Biochemist: The target is a PadR N-terminal domain-containing transcription regulator from Methanosphaera: MEEDDDNKSGLNYQDNSNFEKALLKGVRNVFLLWIISQKKIHGYGIISKLNESISSLSNKKVIHGSTVYPILHSLEKEGLIKSSMELNGKNEVKMYEITDEGIMMLNSLKQCIKSKPHNDYLISFMDDMMFNEKTFNLKGGDVG

The starting design is a 74-residue minibinder: SETIPERARKKLEEAIKNRDPNDKEQFAIDAKKLLEEAAKELAADPDATDEDLYDYISFSIIVKFAIDRILNSN

The predicted pose of the binder on its target:
């Protein structure tokens, strides 16, 4: 029978907004993971790198720690990064570094993108979703 | 309702749909202009959220990757 809400899975795939948000969040998480892979880094350093990425905006537009640290917590919970306390002068600071699992994740993504035999489908996916104007068929039609 | 990154994405989709597939450089110019216009719009919007800024970062990465792929394809 129908569920408590509607006959939907909780996502409207025909709207594209849920897919777009998931794609953007995935890219953001990989970007954060990549930043942390470059060197062991504290949270303010990560925030600085993010704000460098939007430097074309006014200096009043900044990404704040209250939005960054929950993402870092999620990545740590997934085992892709780890944190430790280190001394910076007389103060202890929380440092983040990539784990072996995080490195394996980045290498797997790099392999999919760079490897010609394995990258054909990923590259075709990105090309199709971003640049191909032809729509996917519904029930045997070429266009809706 | 519609955020500034969402408007920029829709404009990019229209540019993709209407592009001349034989003029790769013009598409790259147009896509870069759309990103610059979205950045100016976000910079001017007092209500832009951190999520809008994250969406812009992610979208700019995707667009820049796609531009590089188009310019460096045969």
């Amino acid at each position: 029978m129908e569920e408590d809400d509607d006959n939907k899975s909780g996502l409207n795939y025909q709207d594209n907004s849920n897919f777009e948000k998931a794609l953007l969040k995935g890219v953001r998480n990989v970007f954060l993971l990549w930043i942390i892979s470059q060197k062991k880094i504290h949270g303010y350093g990560i925030i600085s790198k993010l704000n460098e990425s939007i430097s074309s905006l006014s200096n009043k537009k900044v990404i704040h720690g209250s939005t960054v640290y929950p993402i870092l917590h999620s990545l740590e919970k997934e085992g892709l990064i780890k944190s430790s306390m280190e001394l910076n002068g007389k103060n202890e600071v929380k440092m983040y570094e990539i784990t072996d699992e995080g490195i394996m994740m980045l290498n797997s993504l790099k392999q999919c993108i760079k490897s010609k035999p394995h990258n054909d489908y990923l590259i075709s996916f990105m090309d199709d979703m971003m640049f191909n104007e032809k729509t996917f068929n519904l029930k045997g039609g070429d266009v809706g | 309702s519609e955020t500034i990154p969402e408007r920029a994405r829709k404009k990019l989709e229209e540019a993709i749909k209407n592009r001349d597939p034989n003029d790769k450089e013009q598409f790259a110019i147009d896509a870069k202009k759309l990103l610059e216009e979205a950045a100016k719009e976000l910079a001017a919007d007092p209500d832009a959220t951190d999520e809008d800024l994250y969406d812009y970062i992610s979208f700019s990465i995707i667009v820049k990757f796609a531009i590089d792929r188009i310019l460096n394809s045969n």

Where do they meet?

Structural biologist: All structures and binding effects here are predictions, not measurements. The binder's third helix lies along a hydrophobic surface that includes target L24, V27, F31, I54 and I63. Helix 1 reaches target E20 and K21, while helix 2 meets the target loop around L57.

Biochemist: Each trial mutates the baseline, the best binder so far. What do F27L, A43P, L53R and I61W do?

Structural biologist: Computed binding goes down sharply, and no reliable complex emerges. In helix 3, L53 originally nestles against target I54, V62 and I63, and I61 against target V27 and F31. Charge or bulk may fit badly there, and proline could disrupt helix 2, but the effects cannot be separated.

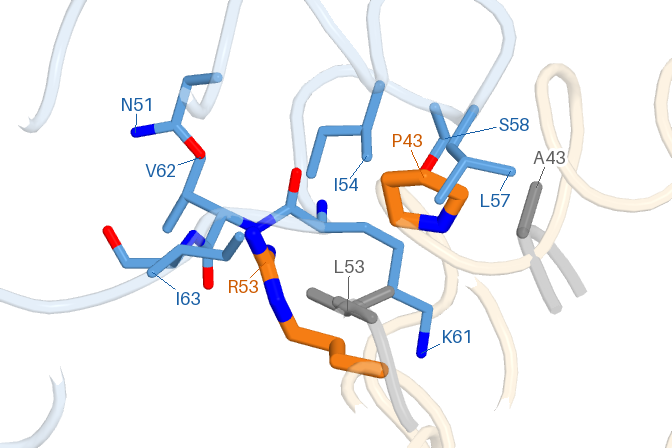
L53R and A43P overlaid on the baseline pose near target I54, L57 and I63, with old side chains gray, new ones orange and target residues blue. The close-ups each come from a single predicted structure, whose polar contacts are dashed; the description keeps to bonds found in a majority of the models.

Biochemist: What about A39I, Y54L, F59I and I61K?

Structural biologist: That is a far poorer predicted binder, with no dependable placement. Binder Y54 normally lies against target R28, L50, I63 and I71, while binder A39 and F59 make only glancing contact. Lysine at the hydrophobic position 61 is a plausible, unproven culprit.

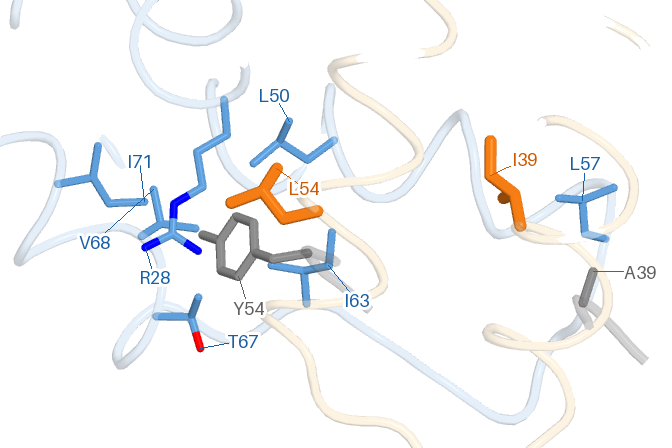
Y54L and A39I with target R28, L50, L57 and I71.

Biochemist: And R19K, A39M, E51N and F59H?

Structural biologist: Computed binding drops steeply, leaving the pose uncertain. Asparagine cannot keep the salt bridge from helix 3's E51 to target R28, but the other mutations, at positions with little or no target contact, could also contribute.

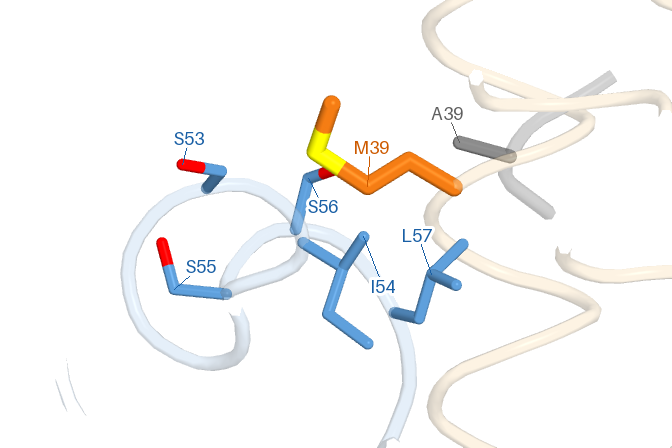
A39M overlaid on the baseline pose beside target S56 and L57.

Biochemist: What does R9L do alone?

Structural biologist: Computed binding goes up greatly, making this the baseline. In helix 1, arginine forms a salt bridge with target E20. Leucine still touches E20 and adds target L23 and L24, suggesting that covering this nonpolar patch is worth more than the charge pair.

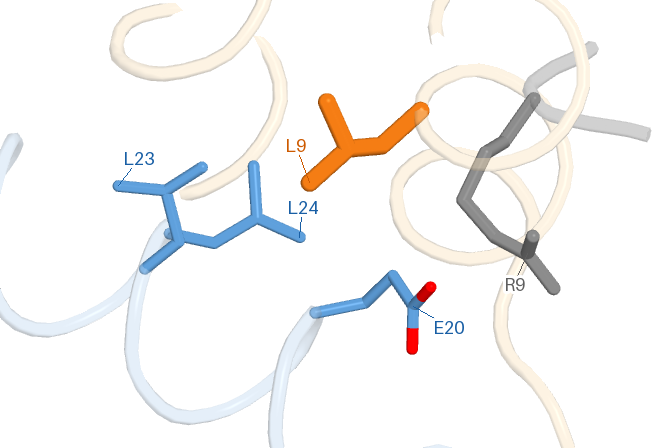
R9L with target E20, L23 and L24.

Biochemist: How does L42K fare on that background?

Structural biologist: It is a much poorer predicted binder. This helix 2 leucine only brushes target K61 in the baseline, and the variant cannot be placed confidently, so contacts don't explain the loss. Perhaps leucine supports the binder's own fold.

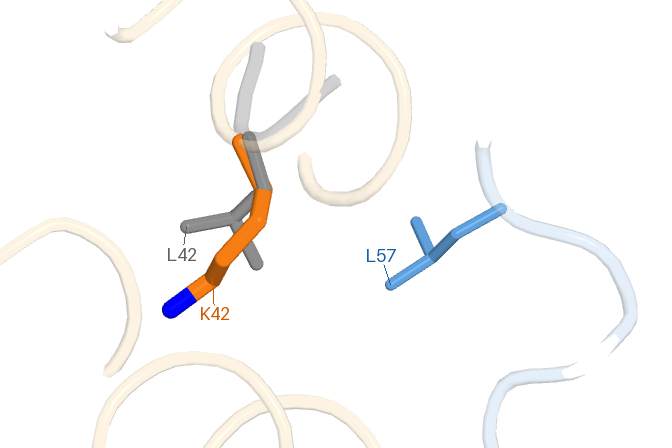
L42K overlaid on the baseline pose near target L57.

Biochemist: What about K10E, L42F, L53M and Y54W?

Structural biologist: Computed binding goes far down. Binder E10 puts a negative charge beside target E20. In helix 3, M53 trades target V62 for L57, W54 additionally reaches target L32 and I63, and D50 loses its hydrogen bond to target T67. Repulsion and crowding may both contribute.

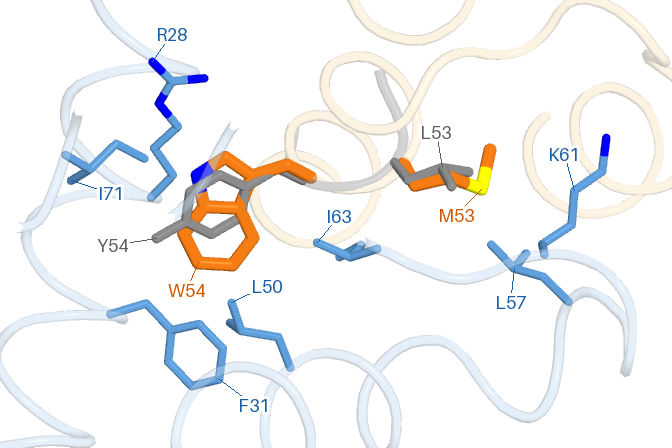
Y54W and L53M with target R28, L50, L57 and I63.

Biochemist: And A43Q?

Structural biologist: Computed binding holds about level, so the baseline stays. Alanine in helix 2 scarcely reaches the target loop; glutamine rests on target L57 and S58, and binder L42 gains a backbone hydrogen bond to target K61. These additions apparently count for little.

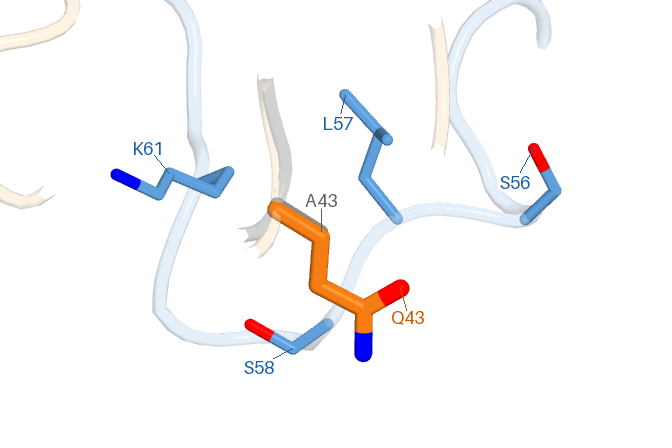
A43Q with target L57, S58 and K61.

Biochemist: What happens with D55W?

Structural biologist: It gives a far poorer predicted binder, without a trustworthy pose. The helix 3 aspartate touches target L24 and forms a salt bridge with target R28. Tryptophan removes the charge and may be too large.

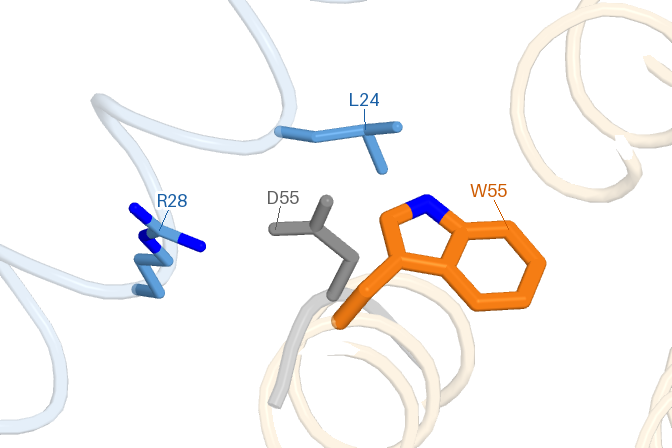
D55W overlaid on the baseline pose beside target L24 and R28.

Biochemist: How about K17Y, L42E, D45Q and Y54F?

Structural biologist: Computed binding falls heavily, and the docking is unresolved. Binder loop residue D45 originally hydrogen-bonds through its backbone to target K61. Charging position 42 echoes L42K, though this trial cannot single it out.

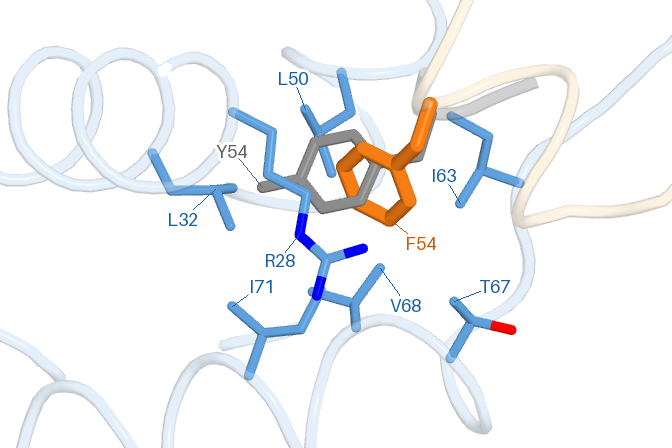
Y54F with target R28, L50 and I71.

Biochemist: And P5V, K10R, E13F and D55Y?

Structural biologist: Computed binding goes down a long way. In helix 1, V5 meets target L24 and F13 reaches target M130, but R10 largely withdraws from target S17 and E20. Binder positions 55 and 51 both lose salt bridges to target R28. As with D55W, an aromatic at 55 is suspect.

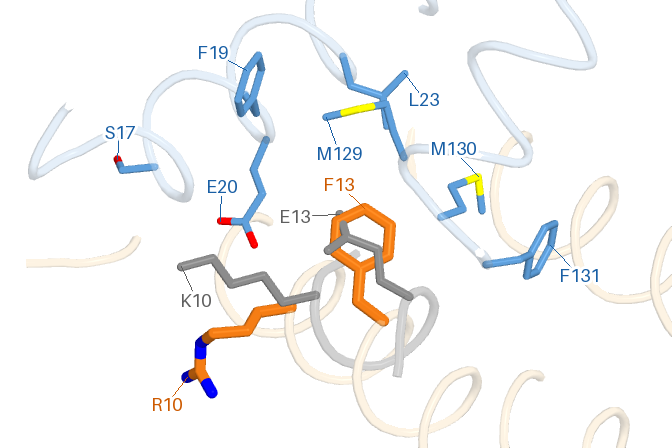
E13F and K10R with target S17, E20 and M130.

Biochemist: What does Y54Q do?

Structural biologist: It makes a better predicted binder and becomes the baseline. Glutamine keeps contact with target R28, gives up target L50 and I71, and hydrogen-bonds to target T67 in place of binder D50. Binder K10 gains a hydrogen bond to target N16's backbone, while binder D55 loses its salt bridge. A smaller side chain may fit more comfortably at 54.

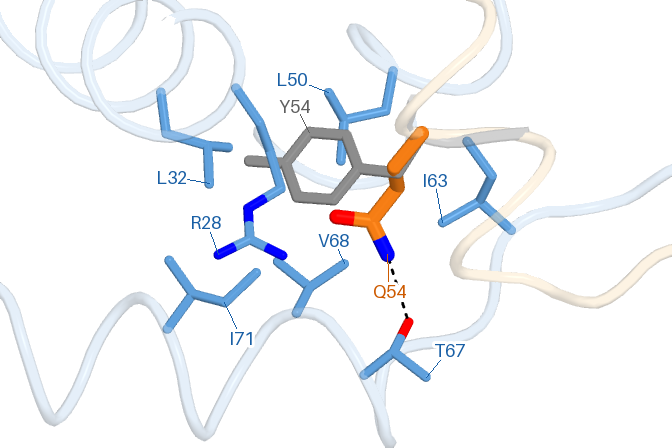
Y54Q with target R28, L50, T67 and I71.

Biochemist: What about E6V, K32Q, A43E and Q54L?

Structural biologist: Computed binding goes up, and all four carry forward. Binder L54 lies against target R28, L50 and I63, and binder D50 regains target T67. Binder E43 meets target L57 and S58, whereas V6 loosens its contact with target E20 and K21, and Q32 stays off the interface. Leucine plausibly suits its nonpolar neighbours, but no mutation earns sole credit. Its presence here suggests that the earlier set containing Y54L suffers from its other mutations.

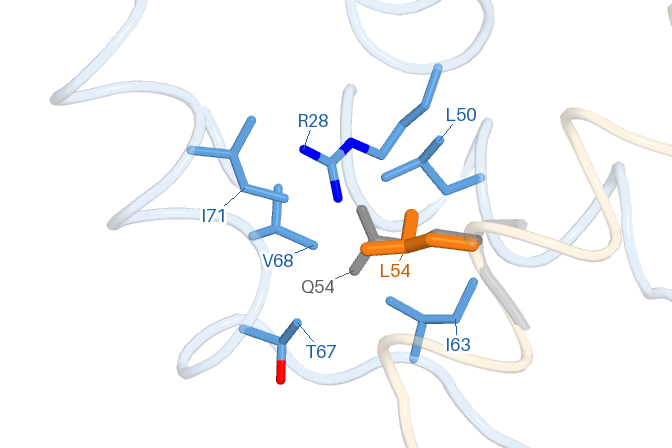
Q54L with target R28, L50, I63 and T67.

Biochemist: And A39S?

Structural biologist: Computed binding is essentially unchanged, so alanine stays. Either side chain on helix 2 merely grazes the target around L57, apparently leaving a hydroxyl little to do.

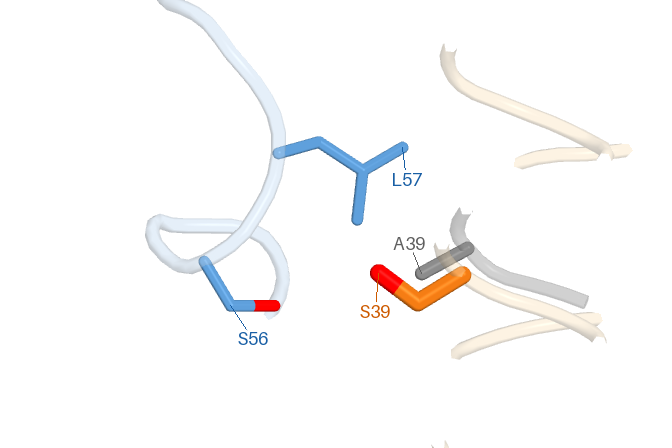
A39S with target S56 and L57.

Biochemist: How does L53I fare?

Structural biologist: It is a poorer predicted binder. Isoleucine keeps target I54, K61 and I63 but loses V62. Nearby, binder Y56 loses target I54, and binder I57 loses target L50 and S53. Branching closer to the backbone probably disturbs this cluster.

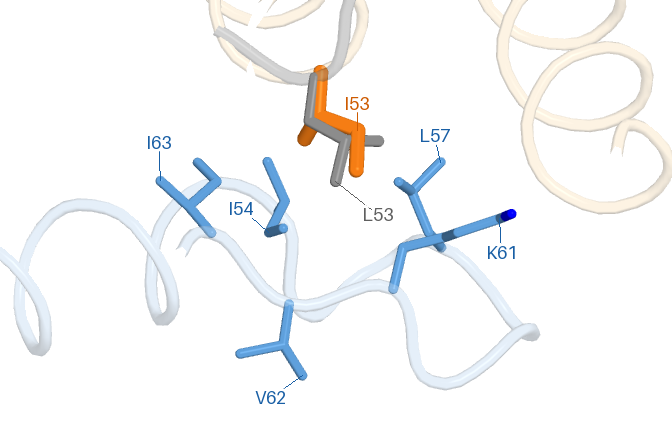
L53I with target I54, K61, V62 and I63.

Biochemist: What happens with E51L?

Structural biologist: Computed binding barely moves, and the baseline stands. Binder E51 by now has no salt bridge and only skims target T67; leucine makes similarly faint contact with target R28 and T67.

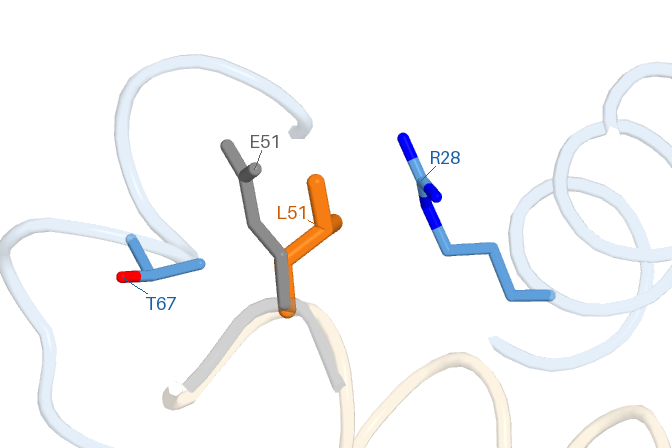
E51L with target R28 and T67.

Biochemist: And I62F?

Structural biologist: Computed binding goes down. This helix 3 position retains target L23 and V27 and adds target M126, so lost contacts are not the explanation. The ring may fit less well than isoleucine.

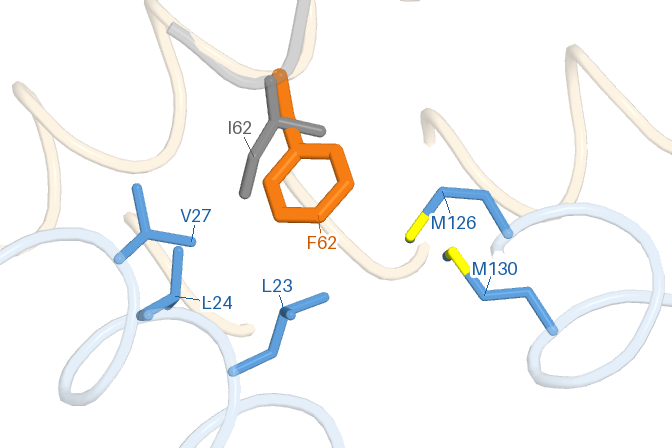
I62F with target L23, V27 and M126.

Biochemist: What does K17N do?

Structural biologist: It is about as good a predicted binder and is not kept. Lysine in helix 1 just reaches target E133, and asparagine lightly touches target F131 and E133, consistent with a peripheral position.

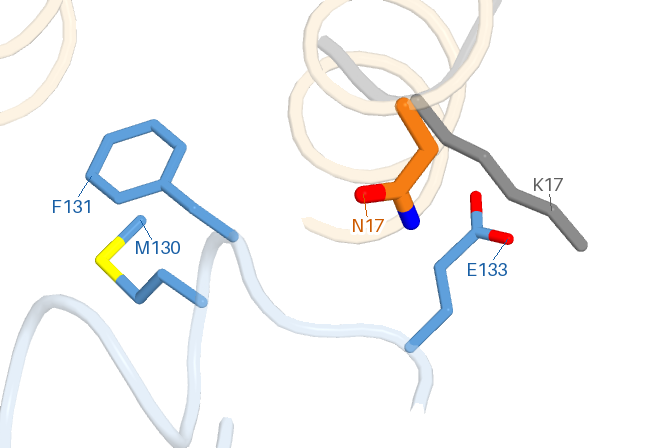
K17N with target F131 and E133.

Biochemist: How about E13R, S58T, D68Y and R69Y?

Structural biologist: Together they make a poorer predicted binder. Binder R13 gains a salt bridge to target E20. In helix 3, however, T58 lacks serine's hydrogen bonds to the backbone of target L24 and R28, and Y69 exchanges a salt bridge with target D127 for contact with target I123. Binder Y68 stays clear of the target. The lost polar interactions may outweigh the new one.

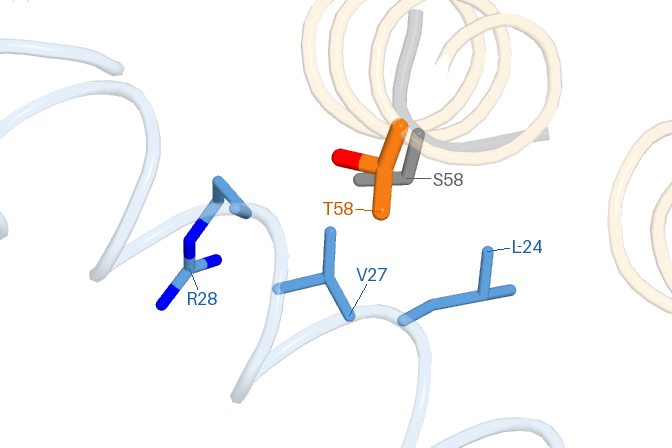
S58T with target L24, V27 and R28.

Biochemist: Which design comes out best?

Structural biologist: The one carrying E6V, R9L, K32Q, A43E and Y54L, a far better predicted binder than the start: SETIPVRALKKLEEAIKNRDPNDKEQFAIDAQKLLEEAAKELEADPDATDEDLLDYISFSIIVKFAIDRILNSN

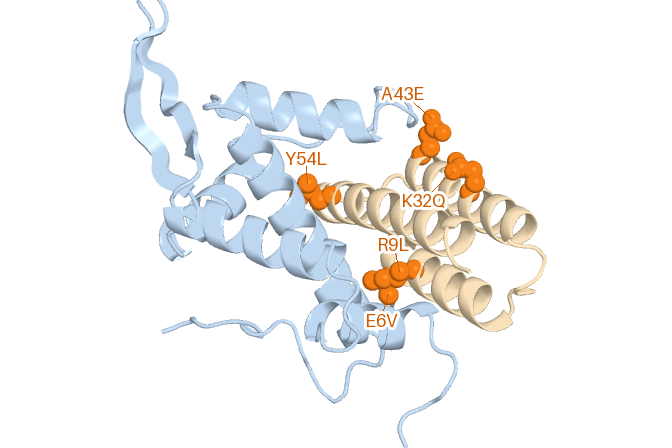
The final complex, with the target pale blue, the binder pale orange and side chains differing from the start as orange spheres.

Biochemist: So what does this target want from a binder?

Structural biologist: The predictions favor medium-sized aliphatic side chains on its hydrophobic surface. The clearest case is binder L9, beside target L24. On helix 3, they prefer leucine to isoleucine at 53, isoleucine to phenylalanine at 62, and something smaller than tyrosine at 54: glutamine or, alongside other mutations, leucine. Binder I57 and I61 cover target F31, and binder I16, F65 and A66 meet target F131.

The favored design also keeps polar anchors, though none is tested alone: binder D50 to target H64 and T67, binder S58 to the target backbone, binder K10 to target N16 and S17, and binder R69 to target D127.

Binder positions 17, 39, 43 and 51 tolerate the single mutations tried. The predictions argue against charge at 42 and aromatic bulk at 55 and, less certainly, against charge at 53 or 61 and an acid at 10.